The target is a SPOR domain-containing protein. The site considered here spans one face of a helix, the strands beside it and nearby loops, mixing hydrophobic side chains with charged ones.

Target sequence: MPAATKVAAENTKTKPAAKNAKTKLADADEPKSKGKKKKNPKATYAIQVGAFKDKSLASDWVKKMQSRFGEHLTDSTTQIAKNDNGWYRTRFATLTKEQAAAACKSISAKHLDCMVIKPEA

Starting nanobody: QVQLVESGGGLVQPGGSLRLSCVDSRSIFSRLRMNWYRQAPGKERELVAALIRNIGAYYADSVKGRFTISRDNAKNTVYLQMRDLKPEDTAVYYCNLEDILREREYPWGQGTQVTVSS

Predicted structure:
Amino acid sequence: MPAATKVAAENTKTKPAAKNAKTKLADADEPKSKGKKKKNPKATYAIQVGAFKDKSLASDWVKKMQSRFGEHLTDSTTQIAKNDNGWYRTRFATLTKEQAAAACKSISAKHLDCMVIKPEA
Amino acid sequence: QVQLVESGGGLVQPGGSLRLSCVDSRSIFSRLRMNWYRQAPGKERELVAALIRNIGAYYADSVKGRFTISRDNAKNTVYLQMRDLKPEDTAVYYCNLEDILREREYPWGQGTQVTVSS
Repeated sequence: MPAATKVAAENTKTKPAAKNAKTKLADADEPKSKGKKKKNPKATYAIQVGAFKDKSLASDWVKKMQSRFGEHLTDSTTQIAKNDNGWYRTRFATLTKEQAAAACKSISAKHLDCMVIKPEA
Repeated sequence: QVQLVESGGGLVQPGGSLRLSCVDSRSIFSRLRMNWYRQAPGKERELVAALIRNIGAYYADSVKGRFTISRDNAKNTVYLQMRDLKPEDTAVYYCNLEDILREREYPWGQGTQVTVSS
């Protein structure tokens, strides 16, 4: 019963492992910048669903199209860009050729305007 | 060659109603956006209402609930039904047709005067 056996015990606990779980293991799993890192290299197409002289009307139209055709536009990138003639083009980019074609087919079946935009022609 | 002719303006008392008409003698209407703009003295022309292919209507906040845009394809005519008119609705009203995929705007007409006076 000399505390001998015991004493030694607590002393050893004194060296808490240096931050061993130090984040280092998370280096492979830590998403720093983030989000949608999954890029499809074939997603170079877009669709154009309108062009407007008024930016607010263009913005409103984009919201309506997202609401109605969201299943086709889930991973698309919304673009509203003014051309040299003052038209705000409303496009959904970052689509594959097949996704753009399917989206325009669905939109046109509802008697709405849609045009597939090819990458850099 | 394409001419837009606005009509139906006039002098009305506050609370009154007017229906404006816009006739296009040569356009094919099925894909064109149809707009109404107005311009009050000393102000810039502003968008009042727009109709896209009969399924989308836009209204400026100042007229929402009081104005209704519509079209009759058989008559090549676009309408703006205005109700509960107020002095601030006094302006020259213009219709406009736009091809939104070809980014083409048609020439403006002379407009029709609406005057709301108490």

All structures and outcomes here are computed rather than measured, so real binding may differ. Numbering runs sequentially along each chain, not by an antibody scheme. Every mutation is in the nanobody's binding loops, CDR1 to CDR3, and each candidate is compared with the parent sequence, the best design so far. The starting nanobody has no reliable predicted position on the target, so its contacts are unknown.

## Candidate 1: positions 101 and 103

What happens when CDR3 takes Leu101 to Asn and Glu103 to Ile? The candidate comes out behind in the prediction and is dropped. Its placement stays uncertain, so no contact explains why.

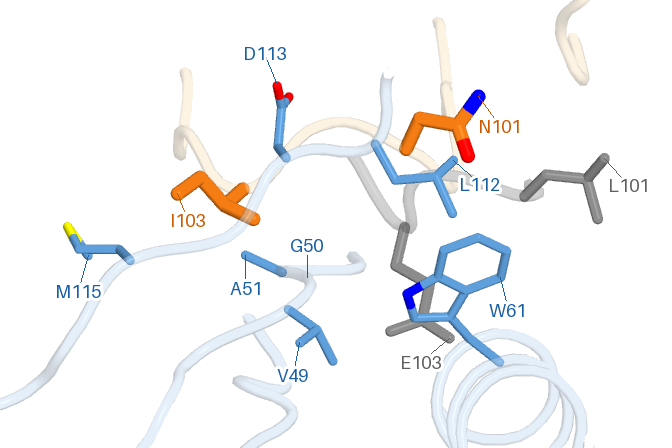
Leu101 to Asn and Glu103 to Ile, with old side chains gray, new ones orange and target residues, including Ala51 and Asp113, blue. Dashes in these pictures mark polar contacts in a single prediction; the text goes by what most predictions agree on, which may be fewer bonds.

## Candidate 2: position 57

Does a much larger side chain in CDR2, Ala57 to Trp, matter? The prediction is about level, still without a dependable pose, and Ala57 stays.

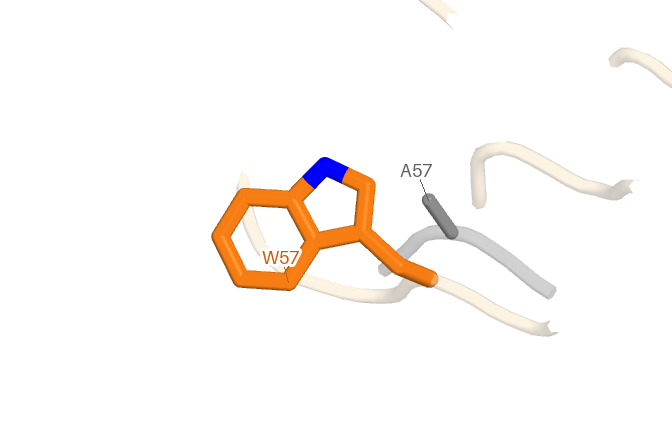
Ala57 to Trp, with no target residue near enough to draw.

## Candidate 3: positions 53 and 103

What follows from removing two opposite charges, with Arg53 to Met in CDR2 and Glu103 to Ser? This pair falls behind the parent sequence and is discarded, with no trustworthy interface to interpret.

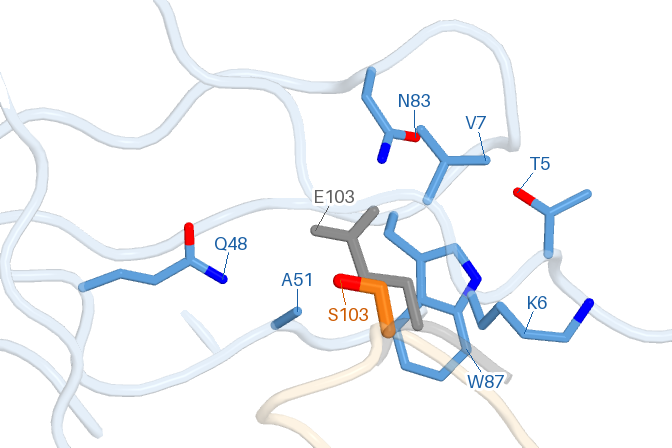
Glu103 to Ser near target Ala51, Asn83 and Trp87.

## Candidate 4: positions 100 and 103

How do two aromatic rings in CDR3 fare, Ile100 to Phe and Glu103 to Tyr? The prediction puts them behind, and neither is kept. The nanobody's position remains unresolved.

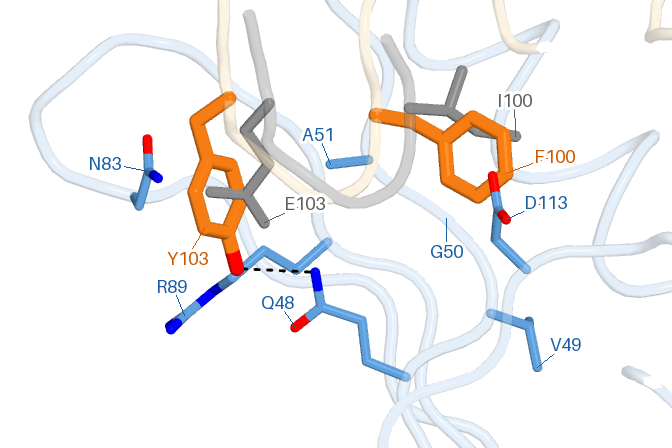
Ile100 to Phe and Glu103 to Tyr, with target Ala51, Arg89 and Asp113.

## Candidate 5: positions 34 and 53

What about Met34 to Thr in CDR1 with the charge-preserving Arg53 to Lys? Together they come out roughly even with the parent sequence, which is retained. No clear pose emerges.

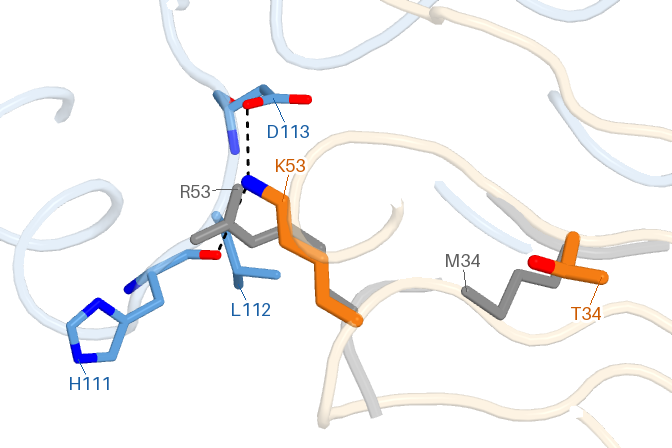
Met34 to Thr and Arg53 to Lys, with target His111, Leu112 and Asp113.

## Candidate 6: positions 31 and 103

How does Arg31 to Tyr in CDR1 combine with a charge reversal, Glu103 to Arg? The combination lands behind in the prediction and is set aside, its placement too doubtful to suggest a cause.

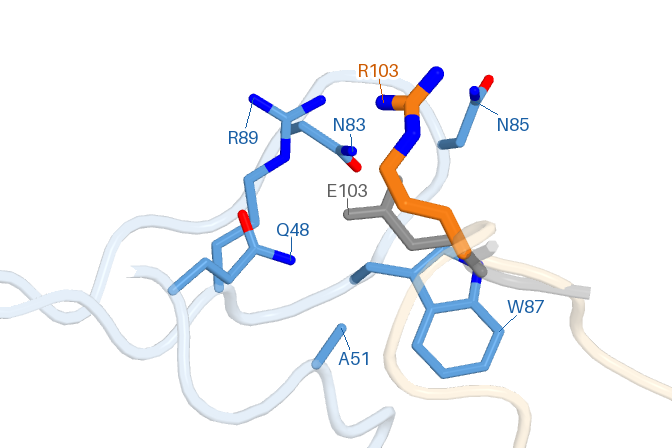
Glu103 to Arg near target Asn83, Trp87 and Arg89.

## Candidate 7: positions 53 and 103

What do Arg53 to His and Glu103 to Leu do together? They finish about level, again with no settled pose, and the parent sequence stands.

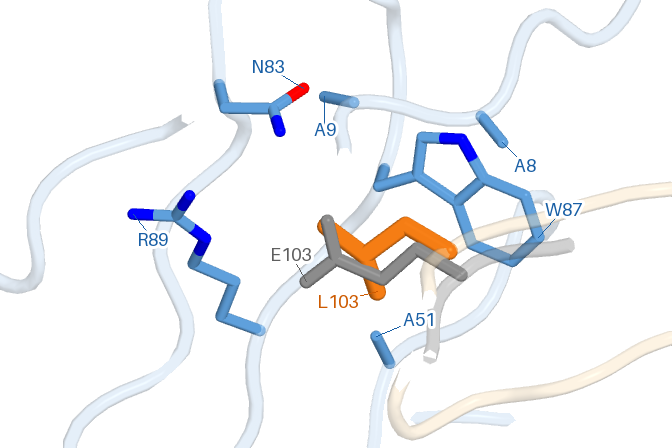
Glu103 to Leu near target Ala51, Trp87 and Arg89.

## Candidate 8: position 103

What does Glu103 to Val do alone? It comes out behind, so glutamate stays. There are no reliable contacts to consult, but this single mutation shows that the prediction prefers the acidic side chain to a short, branched hydrophobic one.

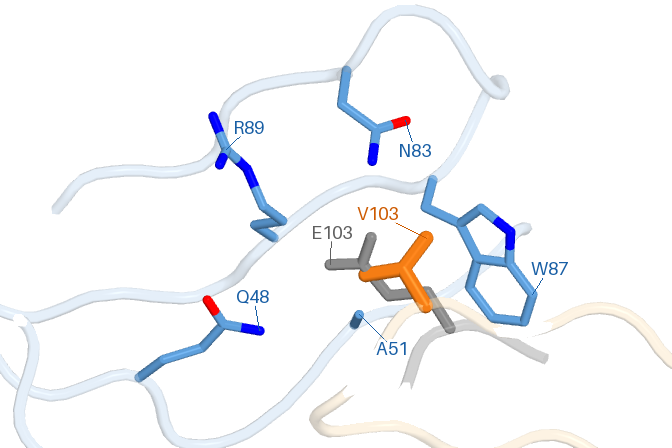
Glu103 to Val near target Asn83, Trp87 and Arg89.

## Candidate 9: position 55

How does a positive charge in CDR2, Ile55 to Lys, fare? It trails the parent sequence and is dropped. The position may prefer a hydrophobic residue, though no firm pose supports that inference.

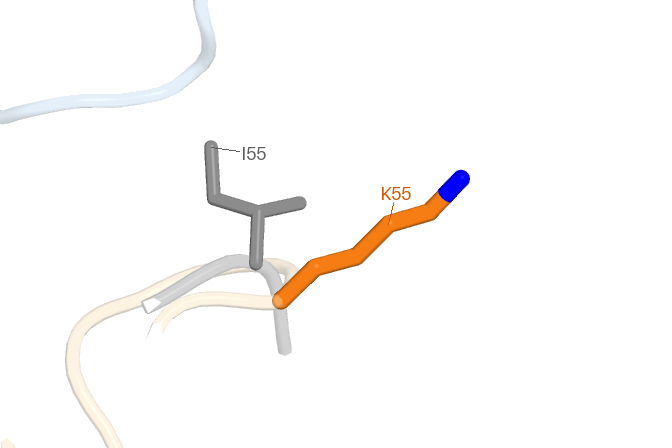
Ile55 to Lys, with no target residue within drawing range.

## Candidate 10: positions 53 and 56

What happens when Arg53 to Lys is paired with Gly56 to Leu? The candidate comes out ahead in the prediction and becomes the parent sequence.

The nanobody now has a well-defined pose, with its Lys53 against target Leu112 and its Leu56 against target Trp61. Leucine offers the tryptophan ring a hydrophobic surface that glycine lacks. That is a plausible reason, especially as Lys53 brought no gain alongside Thr34, but neither mutation is tested alone.

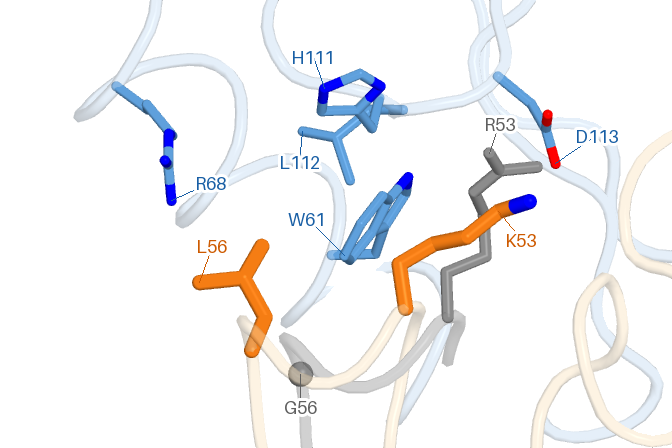
Arg53 to Lys and Gly56 to Leu, with target Trp61, Arg68 and Leu112.

## Candidate 11: positions 58 and 103

What comes of Tyr58 to Gly with Glu103 to Phe? In the parent sequence, Tyr58 of CDR2 rests on target Leu57 and Asp60. Glu103 lies against target Ala51, Trp87 and Arg89, making a hydrogen bond to Asn83, a backbone hydrogen bond with Trp87 and a salt bridge to Arg89.

The candidate falls far behind and is discarded. It can no longer be placed reliably. Glycine removes the side chain facing the helix, and phenylalanine cannot form a salt bridge, so either mutation or both could be responsible.

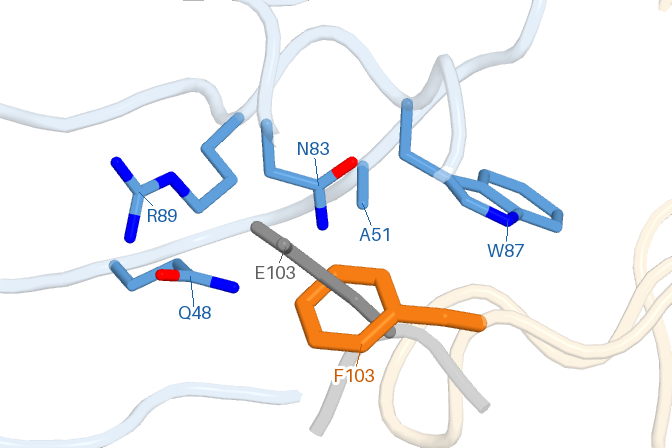
Glu103 to Phe near target Asn83, Trp87 and Arg89.

## Candidate 12: position 58

What if the ring touching target Leu57 and Asp60 is exchanged for another, Tyr58 to His? The prediction puts this far ahead, and His58 is carried forward.

Histidine sits against target Ser56 and Leu57 and hydrogen-bonds to Asp60. The nanobody also shifts, bringing its Leu101 onto target Gln48, Val49 and Gly50, while its Glu98, Ile100 and Glu103 lose packing against target Trp87, Gly50 and Ala51, respectively. A compact ring that donates a hydrogen bond probably suits this acidic spot, and the repositioned CDR3 may add to the gain.

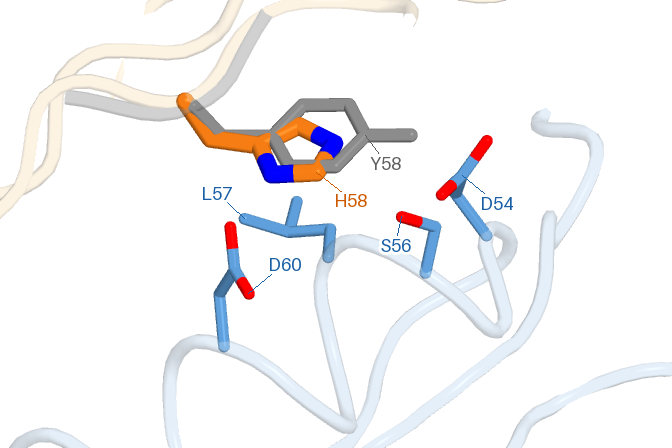
Tyr58 to His beside target Asp54, Ser56, Leu57 and Asp60.

## Candidate 13: positions 56 and 98

How do Leu56 to Gly and Glu98 to Gln fare? Leu56 lies against target Asp60 and Trp61, whereas Glu98 in CDR3 only grazes target Lys53. This candidate comes out far behind, and the parent sequence stays.

Gly56 makes no lasting contact, and Gln98 meets target Trp87. In a shifted pose, nanobody Tyr37, Asn54 and Glu103 gain hydrogen bonds, but its Ile52, Lys53 and His58 lose packing against target Phe52, Leu112 and Ser56, respectively. Lost packing along CDR2 seems the likeliest cause, although Gln98 may share the blame.

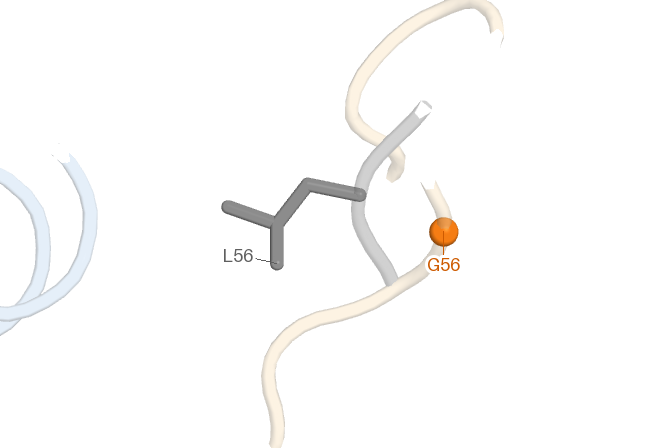
Leu56 to Gly, with no target residue close enough to show.

## Candidate 14: position 54

Does Asn54 to Asp matter, at a CDR2 position with no consistent target contact? The prediction is essentially unchanged, and Asn54 stays. Aspartate finds no steady partner either, which may be why its charge matters little.

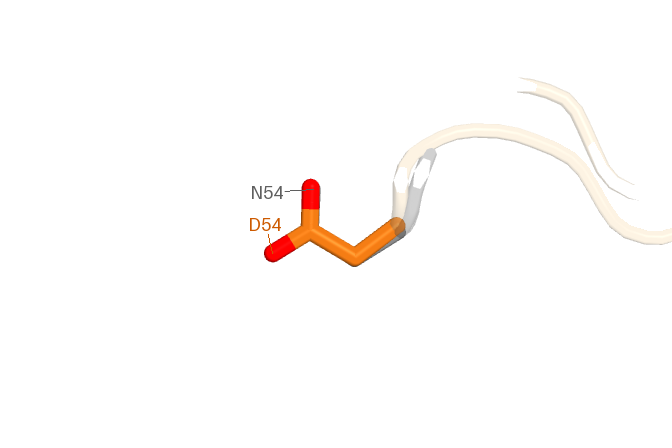
Asn54 to Asp, with no target residue near enough to draw.

## Candidate 15: positions 100 and 104

What do Ile100 to Gln and Arg104 to Ile change? Ile100 touches target Trp61 and forms a backbone-to-backbone hydrogen bond with target Ala51, while Arg104 just brushes target Trp87. The candidate comes out about even and is not kept.

Gln100 lies against target Ala51 and hydrogen-bonds to Asp113, and Ile104 still only brushes Trp87. As the pose moves, nanobody Ile55, Glu98 and Glu103 gain contacts, but Leu101 loses its packing on target Gln48, Val49 and Gly50. The gains and losses may cancel.

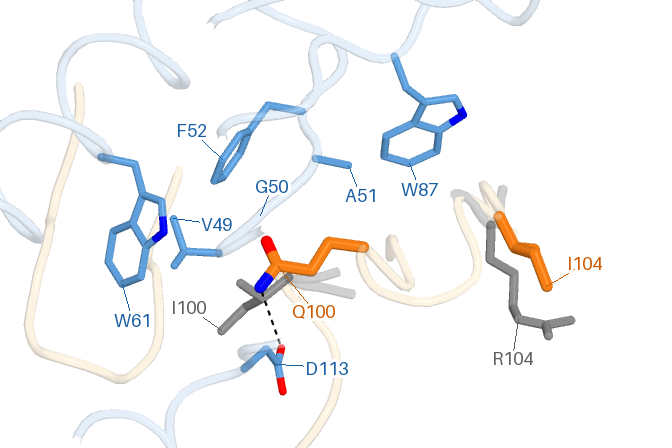
Ile100 to Gln and Arg104 to Ile, with target Ala51, Trp61, Trp87 and Asp113.

## Candidate 16: positions 98 and 102

What about Glu98 to Tyr and Arg102 to Tyr, replacing residues that only skim target Lys53 and Trp87, respectively? The result is about level, leaving the parent sequence in place.

Tyr98 has no stable contact, and Tyr102 hardly reaches target Trp87. A shift gives nanobody His58 a hydrogen bond to target Ser56 and costs nanobody Arg33 its bond to the backbone of target Ala51. Both new rings seem too peripheral to contribute much.

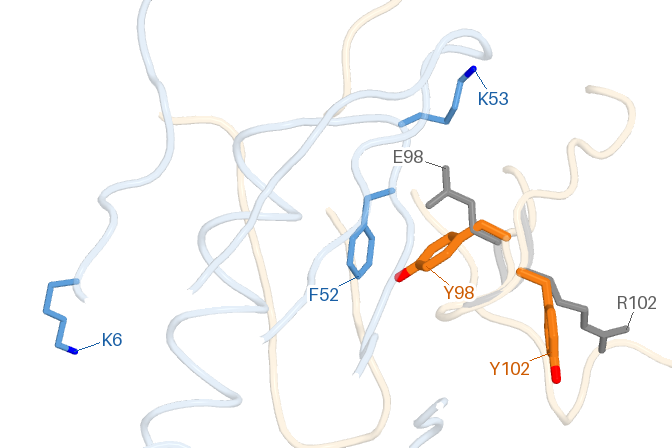
Glu98 to Tyr and Arg102 to Tyr, with target Phe52 and Lys53.

## Candidate 17: positions 33 and 100

What results from Arg33 to Pro with Ile100 to Tyr? Arg33 in CDR1 touches target Phe52, Ile100 touches target Trp61, and both hydrogen-bond to the backbone of target Ala51. The pair comes out ahead in the prediction and is kept.

Pro33 has no steady contact. Tyr100 preserves the backbone bond, nestles against target Phe52, Trp61 and Asp113, and hydrogen-bonds to the backbone of Asp113. The pose shifts, adding a backbone hydrogen bond between nanobody Ile55 and target Lys64 and returning nanobody Glu103 to target Ala51. Tyrosine's ring and hydroxyl plausibly suit this aromatic patch and its polar edge, though its effect cannot be separated from proline's.

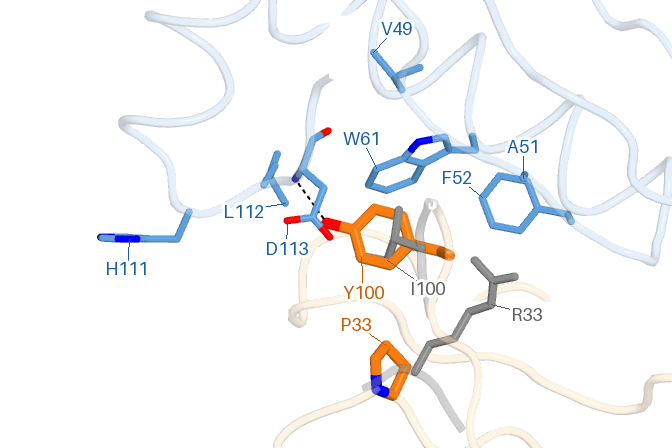
Arg33 to Pro and Ile100 to Tyr, with target Ala51, Phe52, Trp61 and Asp113.

## What the predictions favor

Candidate 17 is the best design overall, far ahead of the start and with a confidently predicted interface. It carries Arg33 to Pro, Arg53 to Lys, Gly56 to Leu, Tyr58 to His and Ile100 to Tyr.

Final nanobody: QVQLVESGGGLVQPGGSLRLSCVDSRSIFSRLPMNWYRQAPGKERELVAALIKNILAHYADSVKGRFTISRDNAKNTVYLQMRDLKPEDTAVYYCNLEDYLREREYPWGQGTQVTVSS

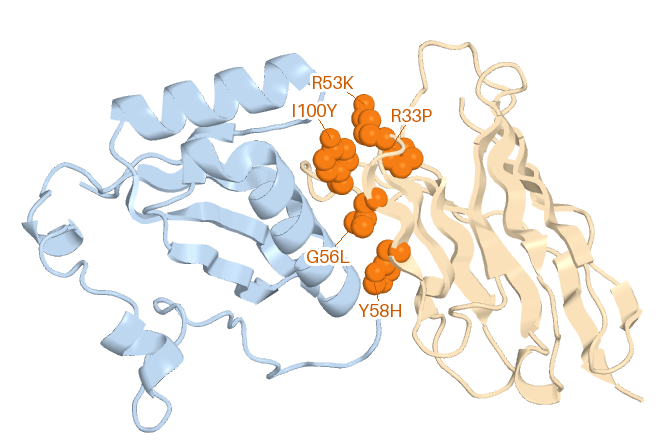
The final complex, with the target pale blue, the nanobody pale orange and side chains that differ from the start as orange spheres.

Along the target's helix, the predictions favor hydrophobic cover. Nanobody Ile52, Ile55 and Leu56 gather around target Trp61, while framework Leu47 and CDR2 Ala50 meet target Leu57. Position 58 does best with histidine, a small ring that hydrogen-bonds to target Asp60 and gives the clearest gain from a single mutation.

In CDR3, they favor a ring with a polar tip at position 100, as seen with tyrosine alongside Pro33, and the hydrophobic Leu101 along the target strand from Gln48 to Gly50. Acidic side chains complete the modelled interface: Glu103 pairs with target Arg89 and Asn83, and Glu105 with target Lys53.

The predictions argue against lysine at nanobody position 55 and, on the evidence of paired mutations, glycine at 56 or 58. They also discourage replacing Glu103, since every candidate that does so comes out behind or at best level. The mutations tried at the fringe, at nanobody positions 54, 57, 98, 102 and 104, bring no predicted gain.